# Reading an antibody interface with YafQ, replacement by replacement

The surface this antibody Fv covers on YafQ, an mRNA interferase from Lactobacillales, takes in the start of the chain, neighbouring strands and loops, and the helices beside them. It mixes hydrophobic side chains with lysines and glutamates.

The target sequence: MKIEQTPSFKRDFKKLKKKHYDMNELKKAVETLVVQDSQRLMTKYKDHALKGQWKGYRELHIEGDWLLIYKINHEAIILTLVRTGSHDELL

The starting design: VH: EVQLVESGAEVKKPGSSVKVSCKASGYDFGSSSIHWVRQAPGQGLEWMGGIIPLFEIPYYAQKFQGRVTITADESTSTAYMELSSLRSEDTAVYYCARERYSGGEYDMVWGQGTTVTVSS VL: QSALTQPASVSGSLGQSVTISCTGTSSEFGNLKSVSWYQQHPGKAPNLMIYETTRRSGVSNRFSGSKSGNTASLTISGLQAEDEADYYCSSKLNLASIVFGGGTKLTVL

Here is the predicted structure of the unmutated complex.
Amino acid sequence: MKIEQTPSFKRDFKKLKKKHYDMNELKKAVETLVVQDSQRLMTKYKDHALKGQWKGYRELHIEGDWLLIYKINHEAIILTLVRTGSHDELL
Amino acid sequence: EVQLVESGAEVKKPGSSVKVSCKASGYDFGSSSIHWVRQAPGQGLEWMGGIIPLFEIPYYAQKFQGRVTITADESTSTAYMELSSLRSEDTAVYYCARERYSGGEYDMVWGQGTTVTVSS
Amino acid sequence: QSALTQPASVSGSLGQSVTISCTGTSSEFGNLKSVSWYQQHPGKAPNLMIYETTRRSGVSNRFSGSKSGNTASLTISGLQAEDEADYYCSSKLNLASIVFGGGTKLTVL
Repeated sequence: MKIEQTPSFKRDFKKLKKKHYDMNELKKAVETLVVQDSQRLMTKYKDHALKGQWKGYRELHIEGDWLLIYKINHEAIILTLVRTGSHDELL
Repeated sequence: EVQLVESGAEVKKPGSSVKVSCKASGYDFGSSSIHWVRQAPGQGLEWMGGIIPLFEIPYYAQKFQGRVTITADESTSTAYMELSSLRSEDTAVYYCARERYSGGEYDMVWGQGTTVTVSS
Repeated sequence: QSALTQPASVSGSLGQSVTISCTGTSSEFGNLKSVSWYQQHPGKAPNLMIYETTRRSGVSNRFSGSKSGNTASLTISGLQAEDEADYYCSSKLNLASIVFGGGTKLTVL
């Protein structure tokens, strides 16, 4: 799969890094998505599909209330990183 | 305009290491994958690995696992490939390439290549 | 042994058409995904020509790509002398890995 990041994700990433979030935890989550470890996505990250206006997007829980919202296009083999941050800020 | 400029040619002894640099310009370095591909004289293209610089996530072809280290320095927009325990069959041209897929458009831009010669 | 098989060489006369195939092994591939075609002249870096069926900006419409199942094809019509080069297909099995075909030398007669 190819990886891309939205402009919103890039802004979120910089914001969290300035707030001294443990960015190694985001890296681990992205690595798990890259290899598509479905068991780890389900158990550690509680990965699930979003509904409503977010239909076609997925979210995982990096730790605590820290989310990663992403999308996979299986035809083009693309992983799109869409947003990251607290549940209340994103949803 | 996207450009990848690689470091100069190298002559190495068997058992040593080589580190090739790839300086990128003309795009957001952190957001696109950099790949390393080699080509031995008269041979085809062989993928070695790559990196996503923003996350510093390297990934390696199984053949090179344990001998190759791929890194990136976002502050200088430079990727590196280091190959250890060199053998004569590692004599090749080493390319870096930048892969981008965005908005349904795909591109791949290649560096000029770095010749590494391994001889005693 | 490459997981993508290309003919070692093909040839054609000026003004004719040639087709270069790229076939995945059945044990590791379903349908080929993210197929690309690269042209490489002697002493030069590879240059992207086609992604799937889409030509890179600036590539002549004499070049076309197609794909069916585990086989992709590059067709070059109206052969010109500068088309003489090596051609590589590539495909992806996953997010990270790139697999290259063995390459095809095109000779223009």

Every structure and every verdict on binding here comes from prediction, not measurement. Numbering runs sequentially along each chain. Binder residues carry the prefix VH or VL, and those without it belong to YafQ. Each step is compared with the working design, the best one so far.

## VH Y101D/Y106R

What happens when two CDR-H3 tyrosines take opposite charges, in VH Y101D/Y106R? Computed binding goes down. VH Y101 rests against the target's I78 and VH Y106 against K2, but the variant cannot be placed reliably. An acid beside isoleucine and an arginine beside lysine are both plausible mismatches, and this step cannot separate them.

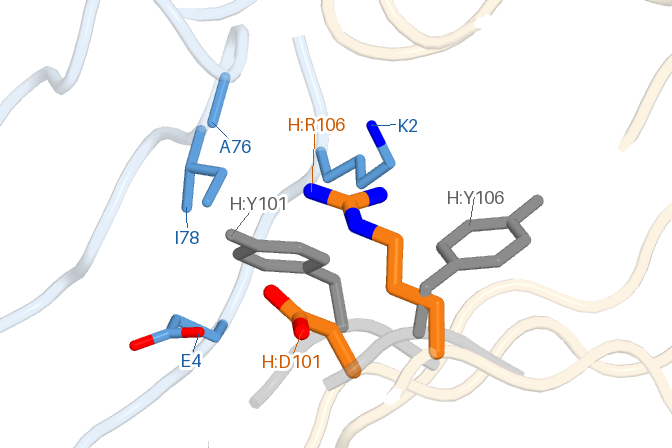
VH Y101D/Y106R laid onto the earlier design's pose, with old side chains gray, new ones orange, and target K2, E4, A76 and I78 blue. Only one of the repeated predictions is pictured each time, with dashes for its possible hydrogen bonds; the text goes by what most predictions agree on, which may be fewer bonds.

## VH L54M and VL Y51V

How does the design fare with VH L54M in CDR-H2 and VL Y51V in the framework? It performs about the same in silico, so neither is kept. Methionine covers the target's Q5 and F13 as leucine does. Valine gives up the tyrosine's hydrogen bond and packing with K2, perhaps offset by new contacts from VL K92 to K2 and from VH Y101 to E4.

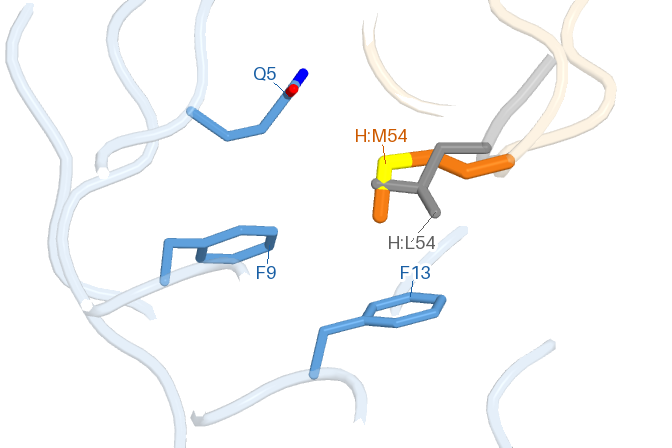
VH L54M beside target Q5, F9 and F13.

## VH S31D

What does an acid in CDR-H1, VH S31D, do here? Computed binding hardly moves, and the starting design stays. Serine only grazes the target's I3, Q5 and K10, whereas aspartate lies against K10 and forms a salt bridge. Backbone hydrogen bonds to Q5 and E4 also appear elsewhere, so extra contacts need not bring a better prediction.

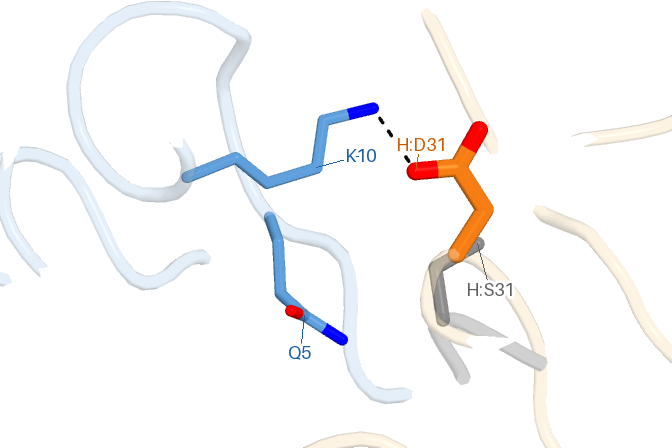
VH S31D with target Q5 and K10.

## VL N94L/L95V

Where does VL N94L/L95V, in CDR-L3, leave the design? It is a far poorer predicted binder, with no dependable pose. VL N94 has no lasting target contact, while VL L95 sits against M1 and V34. The shorter valine may fail to reach those hydrophobic partners, though replacing the asparagine could also reshape the loop.

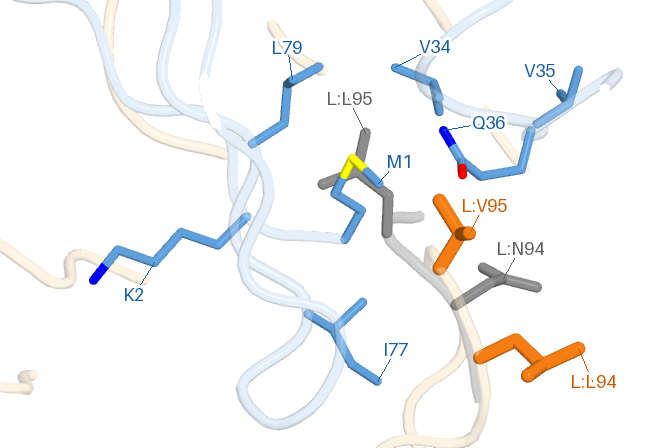
VL N94L/L95V with target residues including M1, V34, I77 and L79.

## VH S32G/E56D

What comes of shortening one side chain each in CDR-H1 and CDR-H2, with VH S32G/E56D? Computed binding goes up, and this becomes the working design. Glycine brushes the target's I3 and Q5, where serine makes no stable contact, and aspartate keeps the glutamate's backbone hydrogen bond to K27. Elsewhere, VH G103 gains a backbone hydrogen bond to E4 and VL K92 meets K2. Glycine may let its loop settle closer, but neither replacement is tested alone.

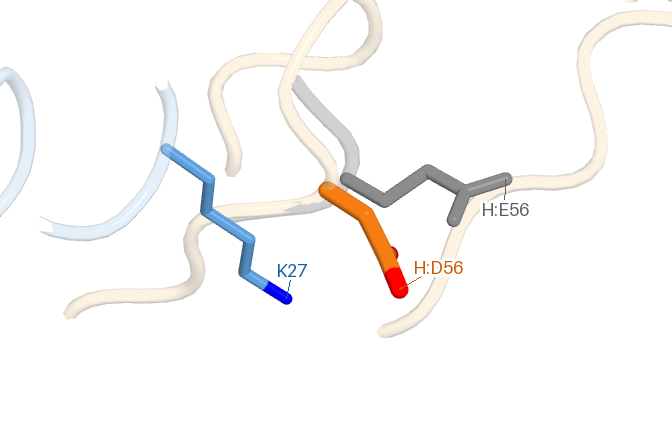
VH E56D next to target K27.

## VH I52F

How does CDR-H2 respond to an aromatic ring, in VH I52F? The variant underperforms badly in silico. In the working design, isoleucine nestles against the target's M1 and I3; with phenylalanine, no convincing complex emerges. Both are hydrophobic, so size and shape are the likelier problem.

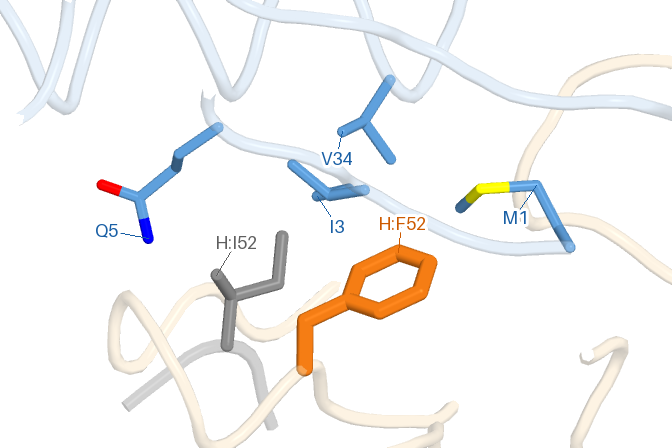
VH I52F among target M1, I3, Q5 and V34.

## VH Y101L

What if CDR-H3 trades a ring for a branched chain, in VH Y101L? The result is a poorer predicted binder. Leucine still touches the target's I78, but the surroundings of K2 shift: VH E99 gains a salt bridge to it, VL Y51 loses its hydrogen bond, and VL K92 brings a like charge close. Tyrosine may therefore help organize this region as well as cover I78.

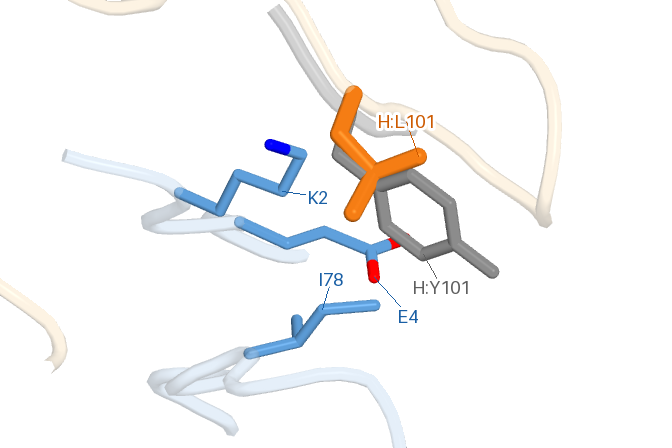
VH Y101L near target K2, E4 and I78.

## VH I57V/Y59R

What is the effect of VH I57V/Y59R in CDR-H2? Computed binding drops sharply, and the pose becomes uncertain. VH I57 lies along the target's helical K27, V30 and E31, while VH Y59 presses on M1 and hydrogen-bonds to its backbone. Valine offers less packing surface and arginine swaps a ring for a flexible charge; either could be responsible.

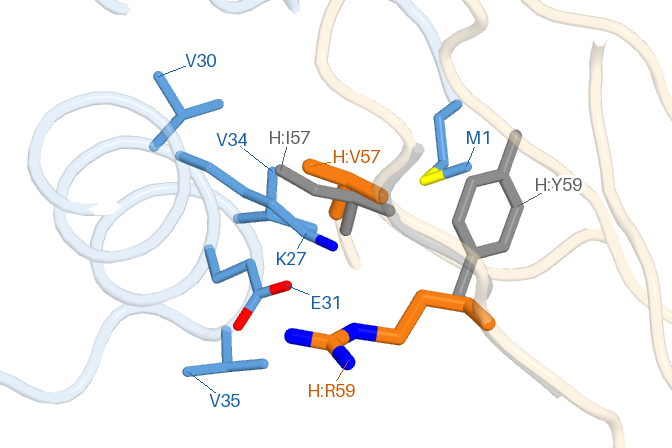
VH I57V/Y59R with target residues including M1, K27, V30 and E31.

## VL L93T/L95W

How does a CDR-L3 carrying VL L93T/L95W compare? It underperforms in silico. In the working design, VL L93 skims the target's I77 and VL L95 fits against M1, I77, I78 and L79. The variant docks differently, with a backbone hydrogen bond from threonine to N24 and tryptophan against K17 and H20. Tryptophan may be too bulky for the leucine's place, although the paired replacement leaves the cause open.

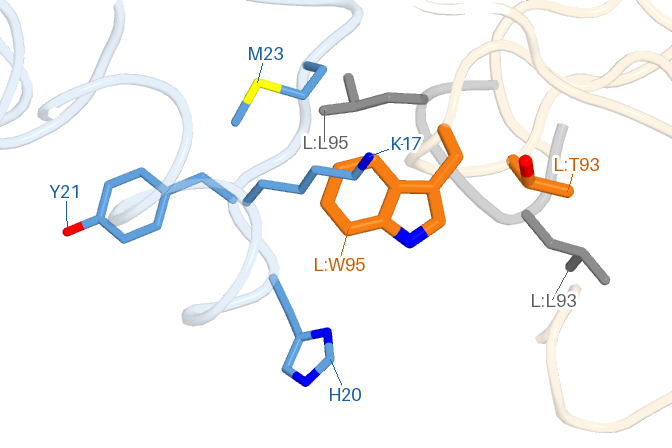
VL L93T/L95W, with the old binder laid onto the new pose, beside target K17, H20, Y21 and M23.

## VH I57Q

What follows from a polar amide in CDR-H2, VH I57Q? This is a much poorer predicted binder. Isoleucine covers the target's V30 and the flanking K27 and E31, while the glutamine variant finds no reliable placement. Lysine and glutamate have hydrocarbon stems, so this patch probably suits a nonpolar partner despite its charges.

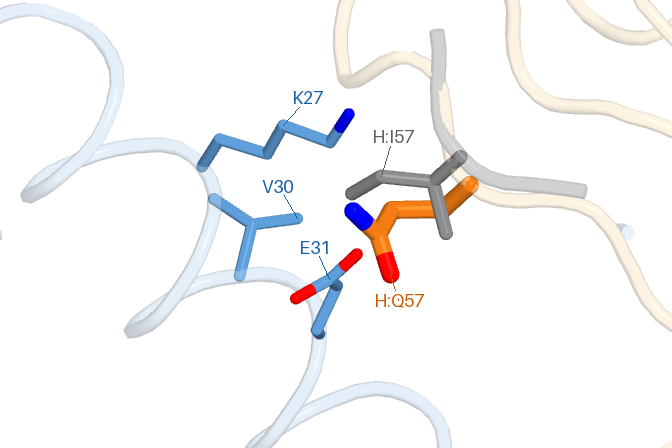
VH I57Q laid onto the earlier design's pose, with target K27, V30 and E31.

## VH D56S

And what if the adjacent CDR-H2 residue loses its charge, in VH D56S? Computed binding goes down. Aspartate makes a backbone hydrogen bond to the target's K27, which serine scarcely reaches. An acidic side chain may help hold the loop near that lysine even without a salt bridge.

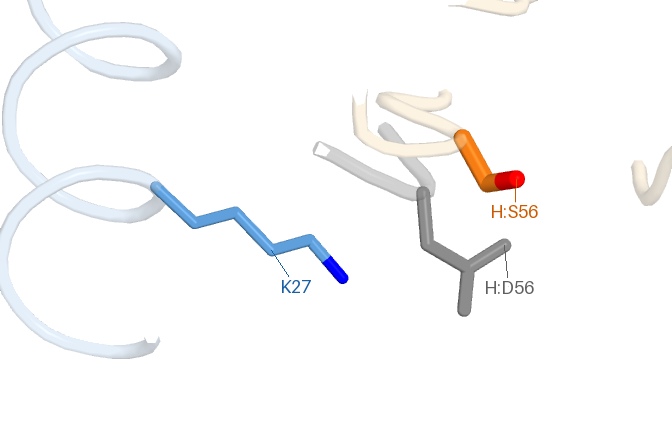
VH D56S beside target K27.

## VH S31D on the VH S32G/E56D background

What does VH S31D do in CDR-H1 with VH S32G/E56D in place? It outperforms the working design by a wide margin in silico and is carried forward. The contacts do not explain so large a gain: serine's hydrogen bond to the target's K10 gives way to glancing contact with Q5 and K10, while VH Y101 picks up K2. Longer-range attraction to K10 may contribute. Since the same replacement is neutral in the starting design, its value appears to depend on context, possibly the neighbouring glycine.

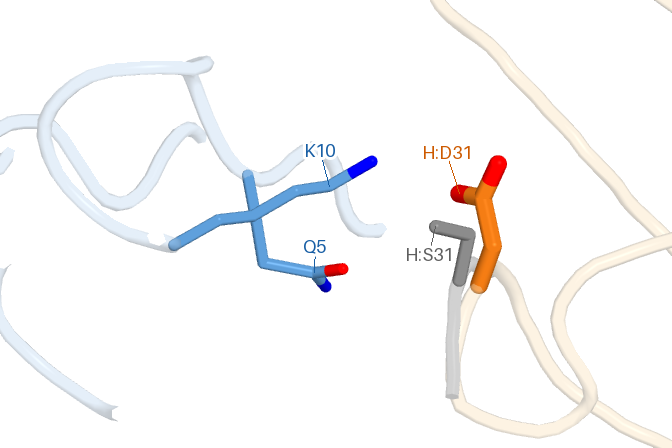
VH S31D near target Q5 and K10.

## VL A96W

How does a much larger side chain in CDR-L3, VL A96W, play out? Computed binding falls steeply. Alanine only just meets the target's M1 and V34, whereas tryptophan covers both and V35, and VH D31 gains a salt bridge to K10. However, VL L95 loses contact with L79, suggesting that the ring disturbs its neighbour's fit.

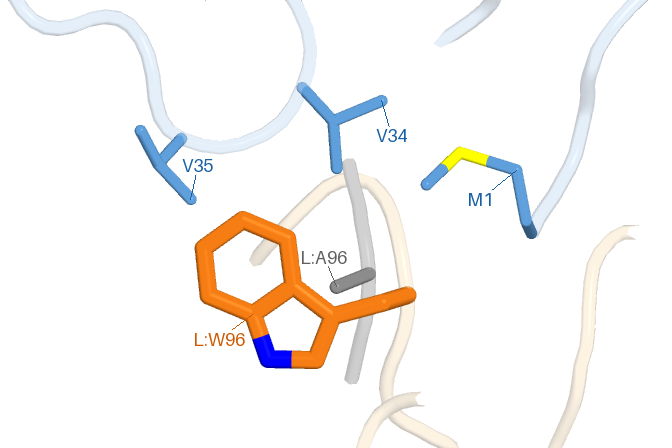
VL A96W with target M1, V34 and V35.

## VL Y51K

What does a positive charge in the framework, VL Y51K, bring? The variant is a far poorer predicted binder. Tyrosine's hydrogen bond to the target's K2 disappears, and lysine finds no steady partner. VH Y59 also loses its bond to the M1 backbone, and VL K33 leaves E75. Valine is tolerated here alongside VH L54M despite also losing K2, so charge repulsion is a likelier cause than the missing bond alone.

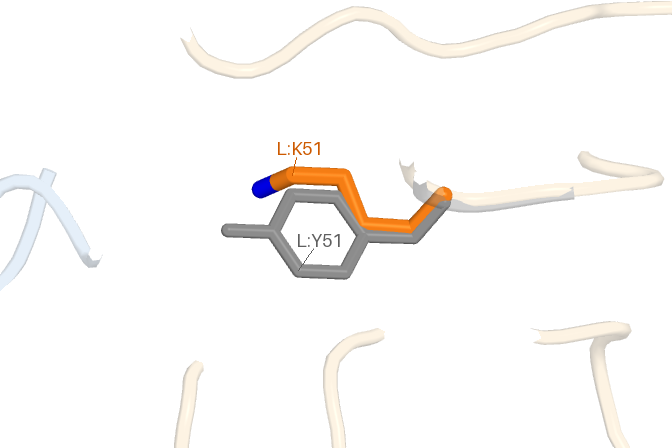
VL Y51K, with the old binder laid onto the new pose and no target residue close enough to draw.

## VH F55W and VL A96I

What results from enlarging residues in CDR-H2 and CDR-L3, with VH F55W and VL A96I? The design underperforms heavily in silico and has no trustworthy pose. VH F55 sits among the target's F9, F13, L26, V30 and L81, a hydrophobic pocket that may be too tight for tryptophan. Isoleucine could also crowd the spot where VL A96 grazes M1 and V34, so the blame cannot be assigned.

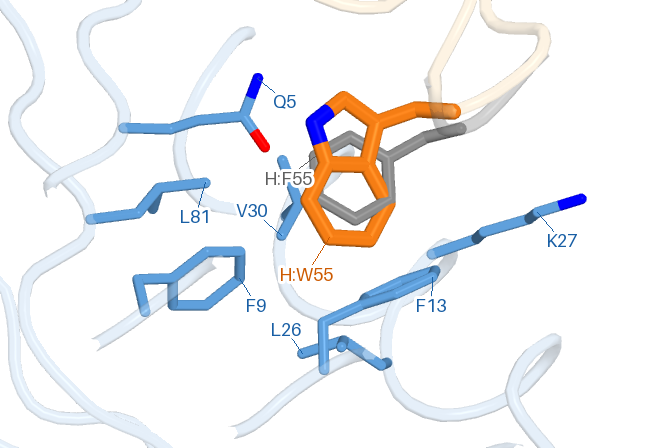
VH F55W amid target residues including F9, F13, L26, V30 and L81.

## VH L54S/E99F

How do a polar residue in CDR-H2 and a ring in CDR-H3, VH L54S/E99F, fare together? Computed binding goes down a long way, with no well-defined complex. VH L54 leans on the target's Q5 and F13, while VH E99 contacts M1 and K2 and hydrogen-bonds to the M1 backbone. Serine would offer little hydrophobic cover, and a phenylalanine side chain cannot replace the acid's polar interactions; both may matter.

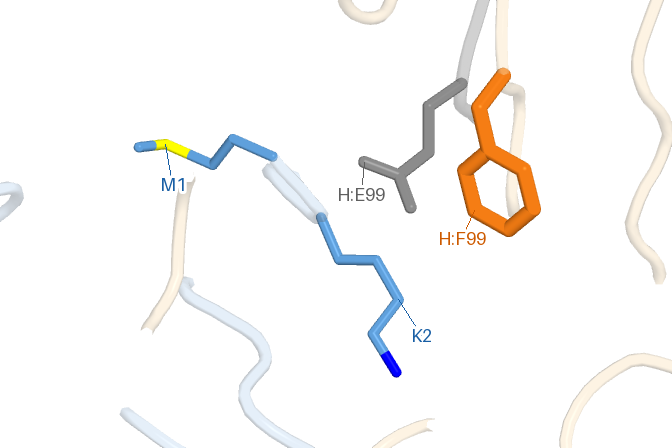
VH E99F laid onto the earlier design's pose, with target M1 and K2.

## VH Y106D

What happens when a CDR-H3 tyrosine becomes an acid, in VH Y106D? It makes a better predicted binder, which takes over as the working design. Tyrosine lies against the target's K2, whereas aspartate forms a salt bridge with it, and VH E99 gains another. VL S34 and VL Y51 lose their hydrogen bonds to K2, the former bonding to the A76 backbone instead, and VH L54 leaves Q5. Pairing the lysine's charge seems to outweigh these losses.

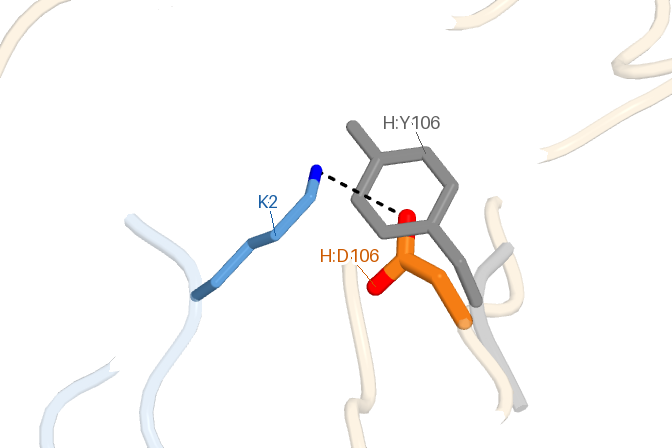
VH Y106D beside target K2.

## VH D56E

What does restoring the longer acid in CDR-H2, VH D56E, do? Computed binding stays about level, and aspartate is retained. Glutamate only brushes the target's K27 in place of the backbone hydrogen bond. Given the serine result, charge probably matters more here than that bond. This also hints that glycine drives the gain from VH S32G/E56D, though the background now differs.

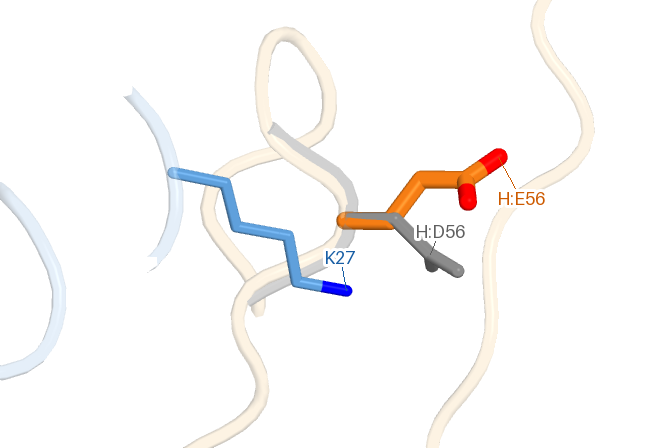
VH D56E next to target K27.

## What YafQ wants from a binder

The best predicted binder of the series carries VH S31D/S32G/E56D/Y106D with an unchanged VL, and it far outperforms the starting design in silico.

Its sequence: VH: EVQLVESGAEVKKPGSSVKVSCKASGYDFGDGSIHWVRQAPGQGLEWMGGIIPLFDIPYYAQKFQGRVTITADESTSTAYMELSSLRSEDTAVYYCARERYSGGEDDMVWGQGTTVTVSS VL: QSALTQPASVSGSLGQSVTISCTGTSSEFGNLKSVSWYQQHPGKAPNLMIYETTRRSGVSNRFSGSKSGNTASLTISGLQAEDEADYYCSSKLNLASIVFGGGTKLTVL

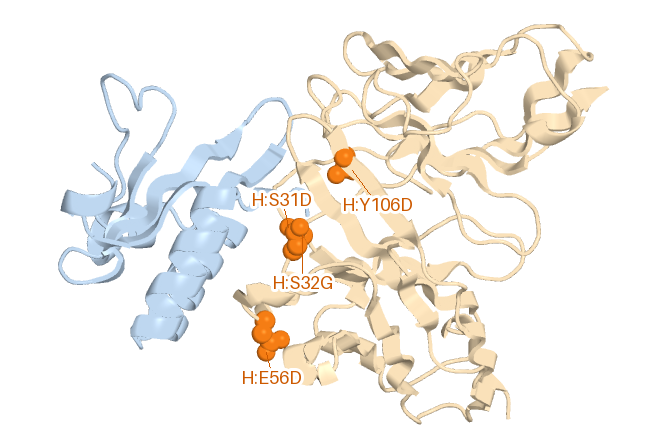
The whole final complex, with the target pale blue, the binder pale orange, and side chains that differ from the start as orange spheres.

The predictions favor closely fitted hydrophobic side chains in CDR-H2: VH F55 in the pocket lined by the target's F9, F13, L26, V30 and L81, VH I52 against M1 and I3, VH I57 along the helix at V30, and leucine or perhaps methionine at VH 54 over F13. VL L95 covers the strand from I77 to L79, and tyrosine is preferred to leucine at VH 101, beside I78.

Around this core, they favor acids near the target's lysines. VH E99 and VH D106 pair with K2, either acid serves at VH 56 near K27, and VH D31 helps near K10 once VH S32G/E56D is present. In the final model, VH S33, VH H35, VH Y59 and VH E99 hydrogen-bond to the M1 backbone, while loop glycines make backbone bonds to E4 and Q5.

The predictions argue against adding positive charge near K2, putting a polar side chain at VH 57, or adding bulk at VH 52 and VL 96. Paired replacements suggest similar caution about resizing VH F55 or VL L95.